# Reading a Protein Interface, One Edit at a Time

One phenylalanine on a helix of this target meets four residues of the binder's first helix. A flat, greasy ring like that rewards nonpolar neighbors, yet charged residues sit close by, so each binder position faces its own small puzzle. The target is a DUF3822 domain-containing protein from Apibacter, and the binder is a 64-residue minibinder. Every structure and every binding outcome here is computed; none has been measured.

Target sequence: MKKSKRLHTPNQPLSTTLNFLFEDKKASYIVNNEKKIIHYESILTQVDKETIQNKLLKNNFFNTKCNFLDVTLLNDKFTLIPHEFFEERTAEMFLNLNVPHLENMGIRFNLIPNFDLVLVFYYPEIIEALFTSFSDKIRISHTGFKFLSKINKDFYKNGYFIQIYDNYFEISIIEEEKLILYNIYPYKIVDDIEYFLKLISTTLDKKLSMYNLYYYNIPHRVKSLKRFEKLFHDVIFGVENVFERENYTILDI
Starting binder sequence: MKETEKERYFRVFMMYQKKQKKLYEEFIEKYGEDFTDEQIAELAQKQLEINKKFKDEYGYQFYM

In silico complex, binder last:
């Protein structure tokens, strides 16, 4: 019997990170080793502990803790509160009343210093239970935290900002360095996104042609946003690399 | 006793939430729980109008 386990085992380096993005009907994850992507996978199903654990087991991630686990949630069950008025003891009372009664949901919040806001959101408690066995260092965030934190208002004093996912898009409108709107809306085709943009523009009296559109995350199934070039003053894409463009939020860059 | 800025913000936020909740409940009663894209857009427009009214009246920017 071979005695040593080849103490050079593992092809699992110490600097492993795991990034998850949970959308409405999809979960995606990326495995990085020394800041190099070694695996990417999408799971087209409801969030389910067994499904995710089985996928990680097939890739030998289940038996080894990663150095950092980044979990990002896309949902419409959130609210934004000025940091000066935020208190943990009242956080749930600020949450959006459009959310039905939620059992087995936890509440978390993310501080967004560049706008002096706190984003408060519901998340499924099973997500925390799933992930505590994979890492001692976990970040759980709402997509809005990543989105708003990356807008440098010193350089982007005015504009429309969007990030697009498979079934929803996020939108932010900034005017004179102030956040006028952040929300998440559903869509099926790009025409729906255009319809929402025009509706929001008219309702808020923020004519599209007076603003730039900045966008970063665009899923693979969305072929082109060139039609928006006719609506806005200018359309500015945040990253050139196609893989980074399709996975901007999950990559956190 | 005078109301602090934090107490005022909380009170106005609760008024805001009540109006948003009433609007949502009216939509559920009128259309059921599964909205069409057009109904979602109609709801979004009315929610934004509520945000604008509270900004104009109380000076607070609310976000859904």
């Amino acid at each position: 019997m071979k005695k040593s386990k080849r103490l050079h085992t593992p092809n699992q380096p110490l600097s492993t990170t795991l990034n998850f993005l949970f959308e409405d009907k999809k979960a995606s994850y990326i495995v990085n080793n020394e800041k190099k992507i070694i695996h990417y996978e999408s799971i087209l199903t409801q969030v389910d502990k067994e499904t995710i654990q089985n996928k990680l087991l097939k890739n030998n991630f289940f038996n080894t803790k990663c150095n950092f686990l980044d979990v990002t949630l896309l949902n419409d069950k959130f609210t934004l509160i000025p940091h000066e008025f935020f208190e943990e003891r009242t956080a749930e009372m600020f949450l959006n009343l459009n959310v039905p009664h939620l059992e087995n949901m936890g509440i978390r919040f993310n501080l967004i210093p560049n706008f002096d806001l706190v984003l408060v959101f519901y998340y499924p408690e099973i997500i925390e239970a799933l992930f505590t066995s994979f890492s001692d260092k976990i970040r759980i965030s709402h997509t809005g935290f990543k989105f708003l934190s990356k807008i440098n208002k010193d350089f982007y004093k005015n504009g429309y900002f969007i990030q697009i996912y498979d079934n929803y898009f996020e939108i932010s409108i900034i005017e004179e360095e102030k956040l006028i709107l952040y929300n998440i809306y559903p869509y099926k085709i790009v025409d729906d996104i255009e319809y929402f943009l025009k509706l929001i523009s008219t309702t808020l009296d923020k004519k599209l042609s007076m603003y730039n559109l900045y966008y970063y995350n665009i899923p693979h199934r969305v072929k082109s946003l060139k039609r928006f070039e006719k609506l806005f003053h200018d359309v500015i894409f945040g990253v050139e690399n196609v893989f980074e463009r399709e996975n901007y939020t999950i990559l956190d860059i | 006793m005078k109301e602090t800025e934090k107490e005022r913000y909380f009170r106005v936020f609760m008024m805001y939430q009540k109006k948003q909740k009433k609007l949502y409940e009216e939509f559920i009663e009128k259309y059921g729980e599964d909205f069409t894209d057009e109904q979602i857009a109609e709801l979004a427009q009315k929610q934004l109008e509520i945000n604008k009214k509270f900004k104009d009246e109380y000076g607070y920017q609310f976000y859904m």

The phenylalanine is Phe94 of the target. Binder helix 1 lies along it and its neighbors Phe85 and Leu97. Binder helix 2 faces a second target helix, carrying Asp192, Tyr195, Phe196 and Leu199, along with Tyr185 and Pro186. The binder's tail reaches target strands through Tyr63, which sits among Leu80, Leu117, Leu179 and Leu181. The starting design is the first current lead, and each mutant is compared with the current lead of its moment.

## 1. K6R/Q47L

What happens when Lys6 on helix 1 becomes arginine while Gln47 on helix 2 becomes leucine?

Prediction: The mutant is expected to hurt binding, so the current lead stays. Binder Lys6 packs against target Phe85 and pairs its positive charge with Glu87, and Arg6 does the same. Position 47 has no steady target contact before or after. The contacts therefore don't explain the loss, and the two edits can't be separated.

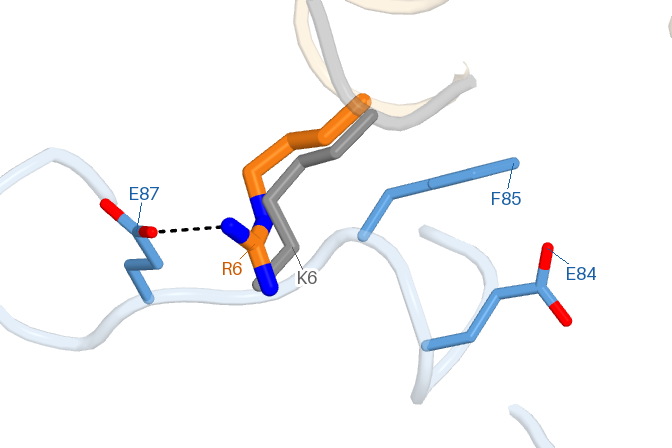
K6R, with the old side chain in gray, the new one in orange and target residues Glu84, Phe85 and Glu87 in blue. Only one of the repeated predictions is pictured each time, with dashes for its possible hydrogen bonds; only those that persist from model to model count as bonds in the text.

## 2. A41I/A44M

Two alanines on helix 2 face the target's aromatic residues. What if Ala41 becomes isoleucine and Ala44 becomes methionine?

Prediction: Binding is predicted to weaken greatly, and the current lead is kept. Ala41 touches target Tyr195 and Phe196; Ile41 touches Tyr195 and Leu199. Ala44 rests on Tyr185, while Met44 spreads over Tyr185, Phe196 and Leu199. Binder Asp37 also loses its packing on Lys188. More contact doesn't bring a better prediction here, perhaps because two larger side chains crowd a close-fitting surface.

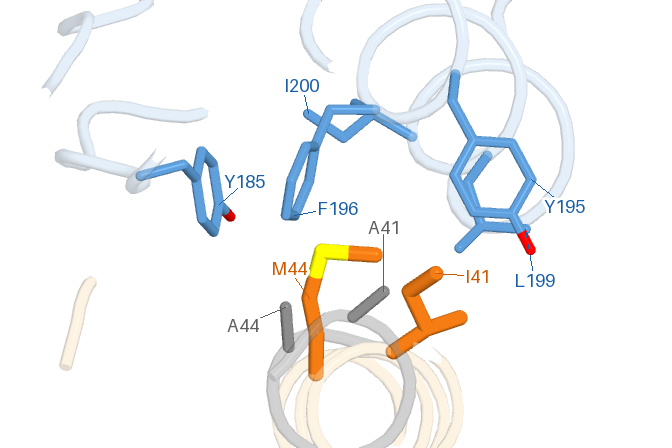
A41I and A44M beside target residues Tyr185, Tyr195, Phe196, Leu199 and Ile200.

## 3. Y24F

Tyr24, on helix 1, has no steady contact with the target. Does removing its hydroxyl matter?

Prediction: Little change is expected, and the current lead stays in place. Phe24 now packs against target Asn98, but binder Gln17 loses its packing on Leu97. One small gain and one small loss may roughly cancel.

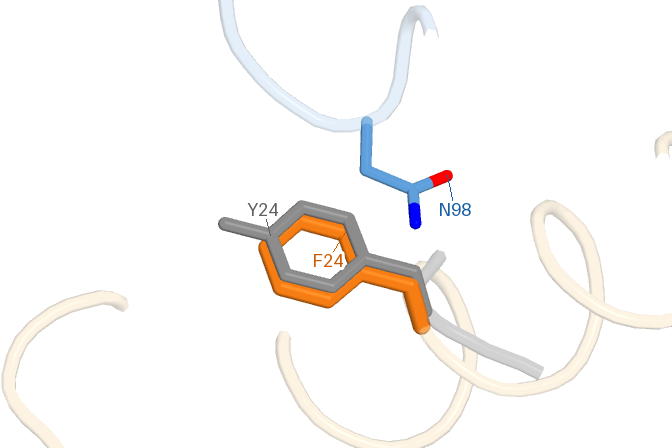
Y24F beside target residue Asn98.

## 4. A41I/A44Q

Suppose Ala41 becomes isoleucine again, this time with glutamine at position 44. How does the pair fare?

Prediction: This mutant is predicted to bind far worse than the current lead, which is retained. Ile41 keeps Tyr195 but gives up Phe196. Gln44 touches both Tyr185 and Phe196, and binder Ile40 loses its packing on Pro186. Gln44 is both larger and more polar than alanine, which may suit these aromatic neighbors poorly, though Ile41 could share the blame.

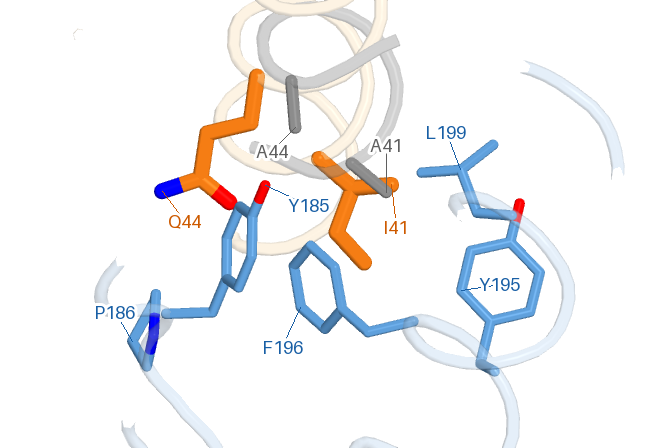
A41I and A44Q beside target residues Tyr185, Pro186, Tyr195, Phe196 and Leu199.

## 5. A44N/M64I

Can asparagine at position 44 make use of a nearby tyrosine, while Met64 in the tail becomes isoleucine?

Prediction: The pair is expected to hurt binding badly, leaving the current lead unchanged. Asn44 does form a hydrogen bond to target Tyr185 and still packs on it. Position 64 makes only faint contacts either way, losing the one to Thr79, and Asp37 no longer packs on Lys188. The new hydrogen bond may not repay the cost of placing a polar group here, but the edits weren't tested apart.

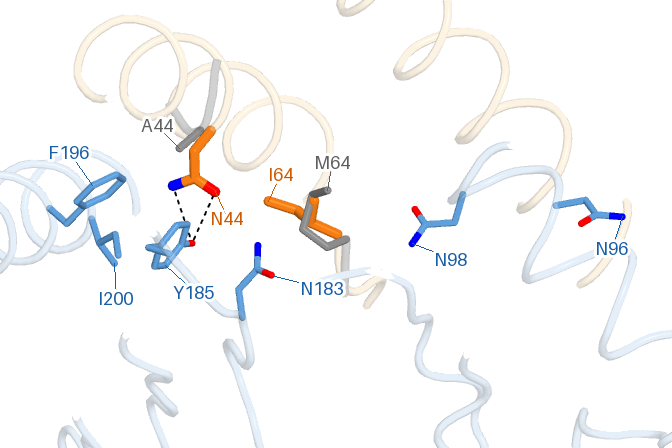
M64I and A44N beside target residues Asn96, Asn98, Asn183, Tyr185, Phe196 and Ile200.

## 6. K6Y

Back on helix 1, what if Lys6 trades its charge for an aromatic ring?

Prediction: The mutant is predicted to bind worse, and the current lead carries on. Tyr6 packs on target Phe85 and Phe94 and gains a hydrogen bond to Thr90. What disappears is the salt bridge between Lys6 and Glu87. Losing a positive charge beside an acidic residue is a plausible reason.

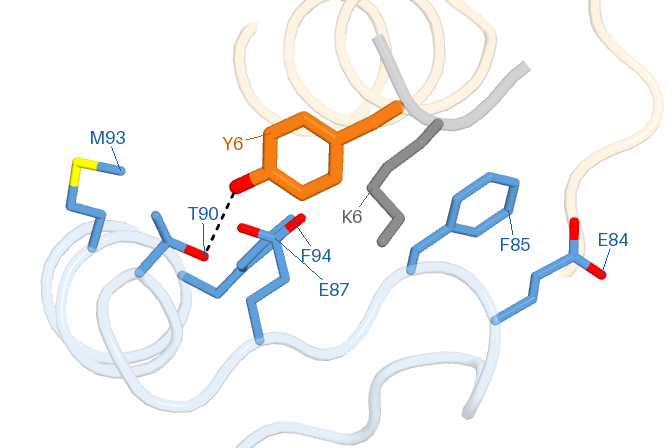
K6Y beside target residues Glu84, Phe85, Glu87, Thr90, Met93 and Phe94.

## 7. K6R/L48Y

Arginine returns at position 6, now with Leu48 on helix 2 changed to tyrosine. Is this a better partnership?

Prediction: Binding is expected to weaken, so the current lead remains. Arg6 keeps Phe85 and the salt bridge with Glu87, and adds hydrogen bonds to Thr90 and to the backbone of Phe85. Tyr48 leaves target Ile200 for Leu181, Thr203 and Leu204. Binder Asp37, Glu38 and Ala44 each gain a contact as well. With so much gained on paper, the contacts don't account for the result.

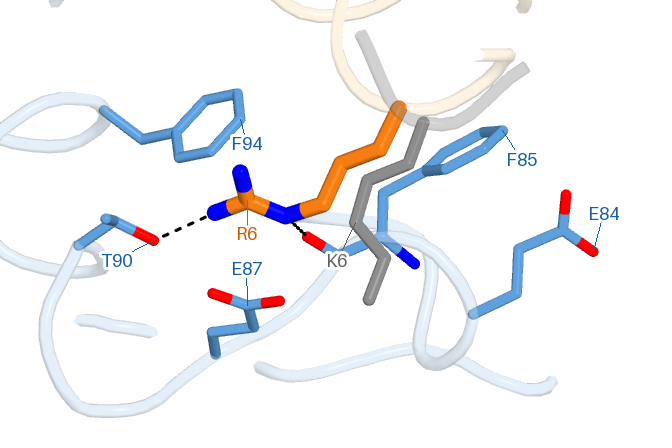
K6R beside target residues Glu84, Phe85, Glu87, Thr90 and Phe94.

## 8. K21Q

Lys21 on helix 1 rests against target Leu97. Does it need its charge?

Prediction: Swapping it for glutamine is predicted to leave binding about level, and the current lead is not replaced. Gln21 makes only slight contact with Asn96, Leu97 and Asn98. Lys21 had no charged partner on the target, so little may be lost with its charge.

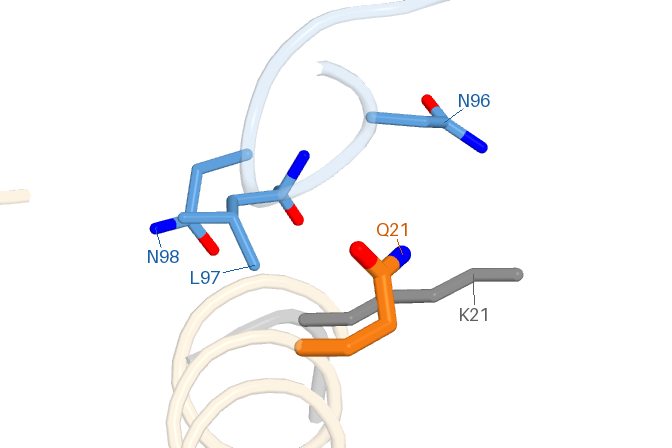
K21Q beside target residues Asn96, Leu97 and Asn98.

## 9. K6L/L48Y

What if position 6 becomes a plain greasy leucine, again alongside tyrosine at position 48?

Prediction: This mutant is expected to bind far worse, and the current lead holds. The modelling settles on no dependable placement for Leu6 or Tyr48, so their new contacts can't be read. Leucine cannot replace the salt bridge of Lys6 with Glu87, which may contribute, but the share belonging to each edit is unknown.

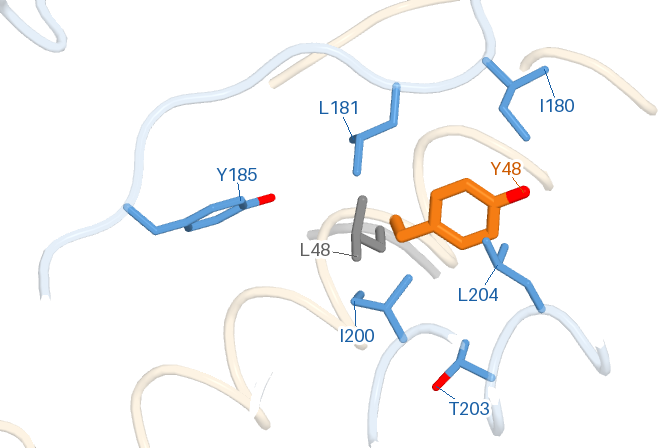
L48Y beside target residues Ile180, Leu181, Tyr185, Ile200, Thr203 and Leu204.

## 10. Y63R

Tyr63 in the binder's tail sits among four target leucines and hydrogen-bonds to the backbone of Leu179. Could arginine take its place?

Prediction: The single edit is predicted to weaken binding severely, and the current lead is unchanged. Arg63 turns to other partners: it packs on Phe78 and hydrogen-bonds to Asn183 and to the backbone of Asp76. All the leucine contacts go. A charged side chain is likely a poor substitute for an aromatic one in such a nonpolar setting.

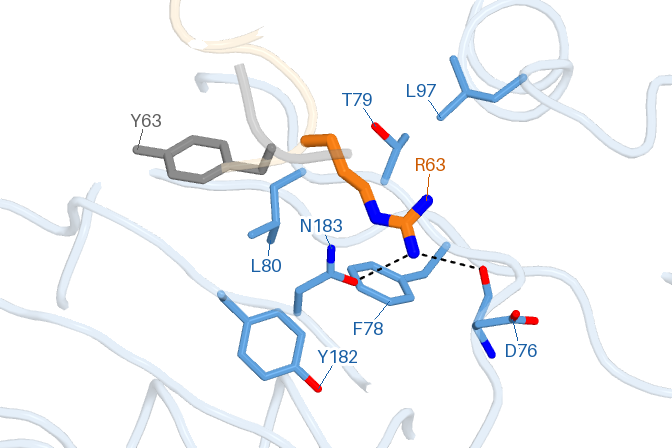
Y63R beside target residues Asp76, Phe78, Thr79, Leu80, Leu97, Tyr182 and Asn183.

## 11. Y9W/D37A

Tyr9 on helix 1 packs against Pro82, Phe85 and Phe94. What if it becomes tryptophan, while Asp37 on helix 2 becomes alanine?

Prediction: The mutant is expected to help binding and becomes the current lead. Trp9 keeps all three contacts and adds Ile81. Asp37 had a salt bridge with target Lys188 but also sat near Asp192, a like charge; Ala37 simply packs on Asp192. Binder Glu5, Glu38 and Ala44 gain contacts too. Relief of the repulsion may help, as may the larger ring, and the pair doesn't show which matters.

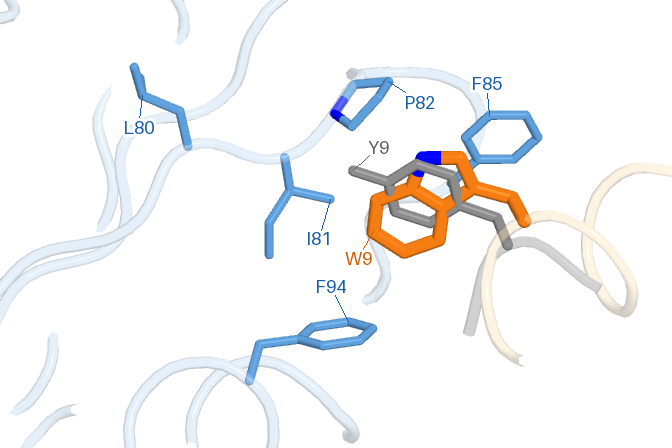
Y9W beside target residues Leu80, Ile81, Pro82, Phe85 and Phe94.

## 12. A41N/Y63R

From this new lead, what happens if Ala41 becomes asparagine and Tyr63 becomes arginine?

Prediction: Binding is predicted to be far worse, so the Trp9/Ala37 design stays the current lead. Ala41 had packed on Tyr195 and Phe196, and Tyr63 on Leu80, Leu117, Leu179 and Ile180. Neither replacement is placed with confidence. Putting arginine in Tyr63's nonpolar surroundings is a likely contributor; the effect of Asn41 stays hidden.

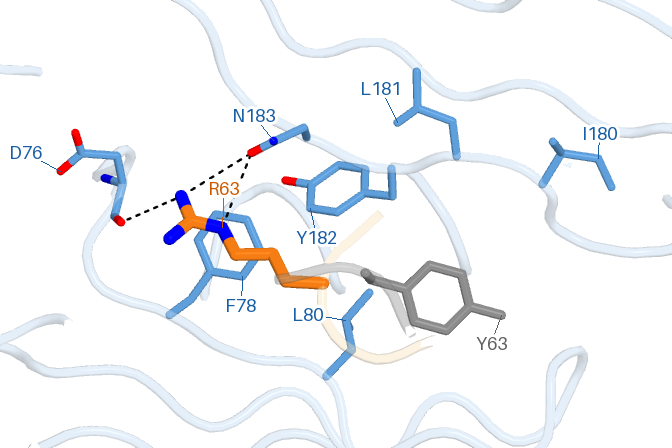
Y63R beside target residues Asp76, Phe78, Leu80, Ile180, Leu181, Tyr182 and Asn183.

## 13. A44S

Serine is barely larger than alanine. Can position 44 accept it?

Prediction: This edit is expected to hurt, and the current lead is kept. Ala44 packs on both Tyr185 and Phe196, whereas Ser44 holds only Tyr185. Nearby, Ala37 and Glu38 lose their packing on the target, and Gln45 loses a hydrogen bond to Thr203. The added hydroxyl may be unwelcome beside aromatic rings.

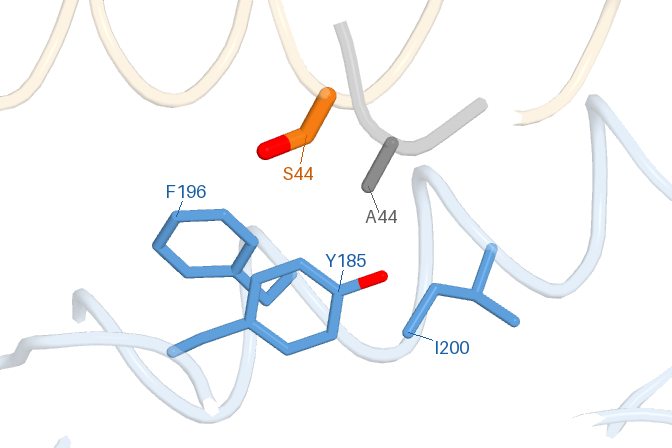
A44S beside target residues Tyr185, Phe196 and Ile200.

## 14. A41M/E42I

What if Ala41 becomes methionine and its neighbor Glu42 becomes isoleucine?

Prediction: The mutant is predicted to bind about as well as the current lead, which stays. Met41 keeps Tyr195 and Phe196 and adds Asp192. Glu42 only grazed Leu199, and Ile42 has no steady contact. Ala37, Glu38 and Ala44 each lose a contact, so gains and losses may balance.

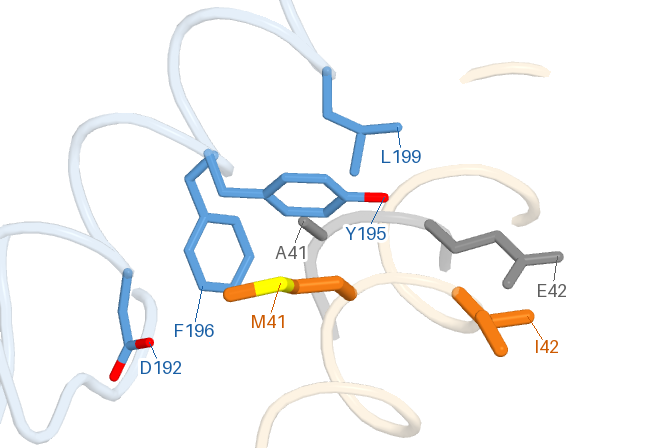
A41M and E42I beside target residues Asp192, Tyr195, Phe196 and Leu199.

## 15. E38R/I40M

Glu38 packs on Tyr195, with acidic Asp192 nearby. What if it becomes arginine while Ile40 becomes methionine?

Prediction: No real difference is expected, and the current lead carries forward. Arg38 keeps Tyr195 and gains a salt bridge with Asp192, while Met40 packs on Pro186 just as Ile40 did. Gln45 gains packing on Thr203, but Ala44 loses Phe196. That loss may offset the new charge pairing.

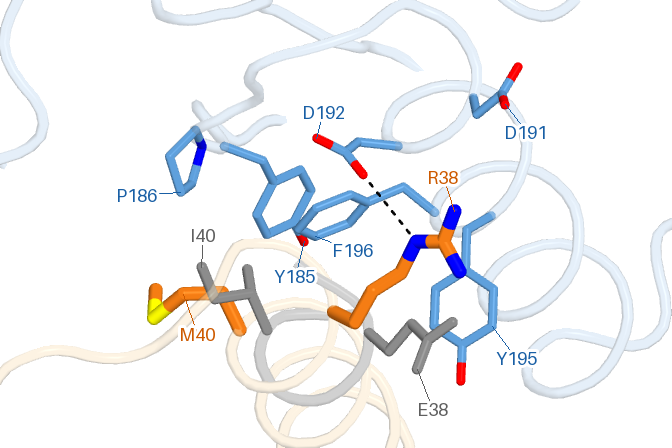
E38R and I40M beside target residues Tyr185, Pro186, Asp191, Asp192, Tyr195 and Phe196.

## 16. W9K

Trp9 covers Ile81, Pro82, Phe85 and Phe94. What if a lysine stands there instead?

Prediction: The mutant is predicted to bind better and becomes the current lead. Lys9 gives up most of that packing, keeping Phe85, but forms a salt bridge with target Glu84. Around it, Phe10 gains Phe85 and Phe13 gains Pro82. Lys6 drops Glu87 and hydrogen-bonds to the backbone of Glu84. The pairing of opposite charges is a reasonable explanation.

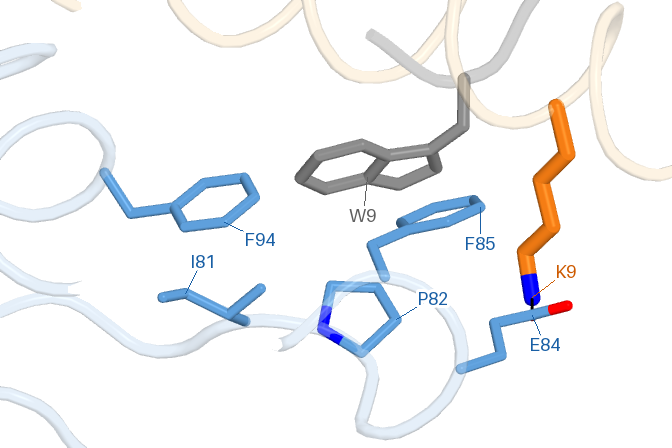
W9K beside target residues Ile81, Pro82, Glu84, Phe85 and Phe94.

## The overall best

The W9K mutant, which also carries Ala37, finishes as the best design and is predicted to bind better than the start.

Final binder sequence: MKETEKERKFRVFMMYQKKQKKLYEEFIEKYGEDFTAEQIAELAQKQLEINKKFKDEYGYQFYM

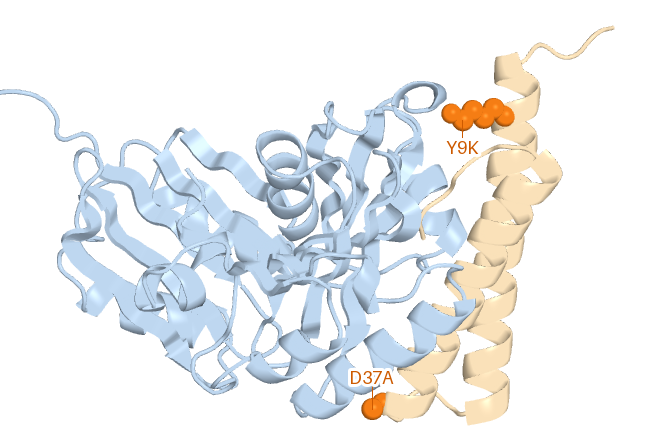
The whole final complex, with the target in pale blue, the binder in pale orange and the side chains that differ from the start as orange spheres.

## What this target wants from a binder

On helix 1, the predictions favor positive charge near target Glu84 and Glu87. Lysine does best of the three residues seen at position 9. At position 6 no replacement helps: tyrosine alone is worse, while arginine and leucine were tried only with partners. Phe10 and Phe13 supply nonpolar contact with Phe85 and Phe94, though neither was varied. Positions 21 and 24 look tolerant.

On helix 2, position 44 favors alanine, small and nonpolar, against Tyr185 and Phe196. Serine alone is predicted to hurt, and the pairs bringing asparagine, glutamine or methionine fare far worse. Position 41 seems to accept methionine alongside E42I; its isoleucine and asparagine edits always had partners that could explain the losses. Positions 38 and 40 tolerate the arginine and methionine pair. Alanine at position 37 belongs to the best design, but it arrived with Y9W, so its own value is uncertain.

In the tail, the predictions favor an aromatic tyrosine at position 63, among the target's leucines. Above all, they advise against arginine there, and against added bulk or polarity at position 44.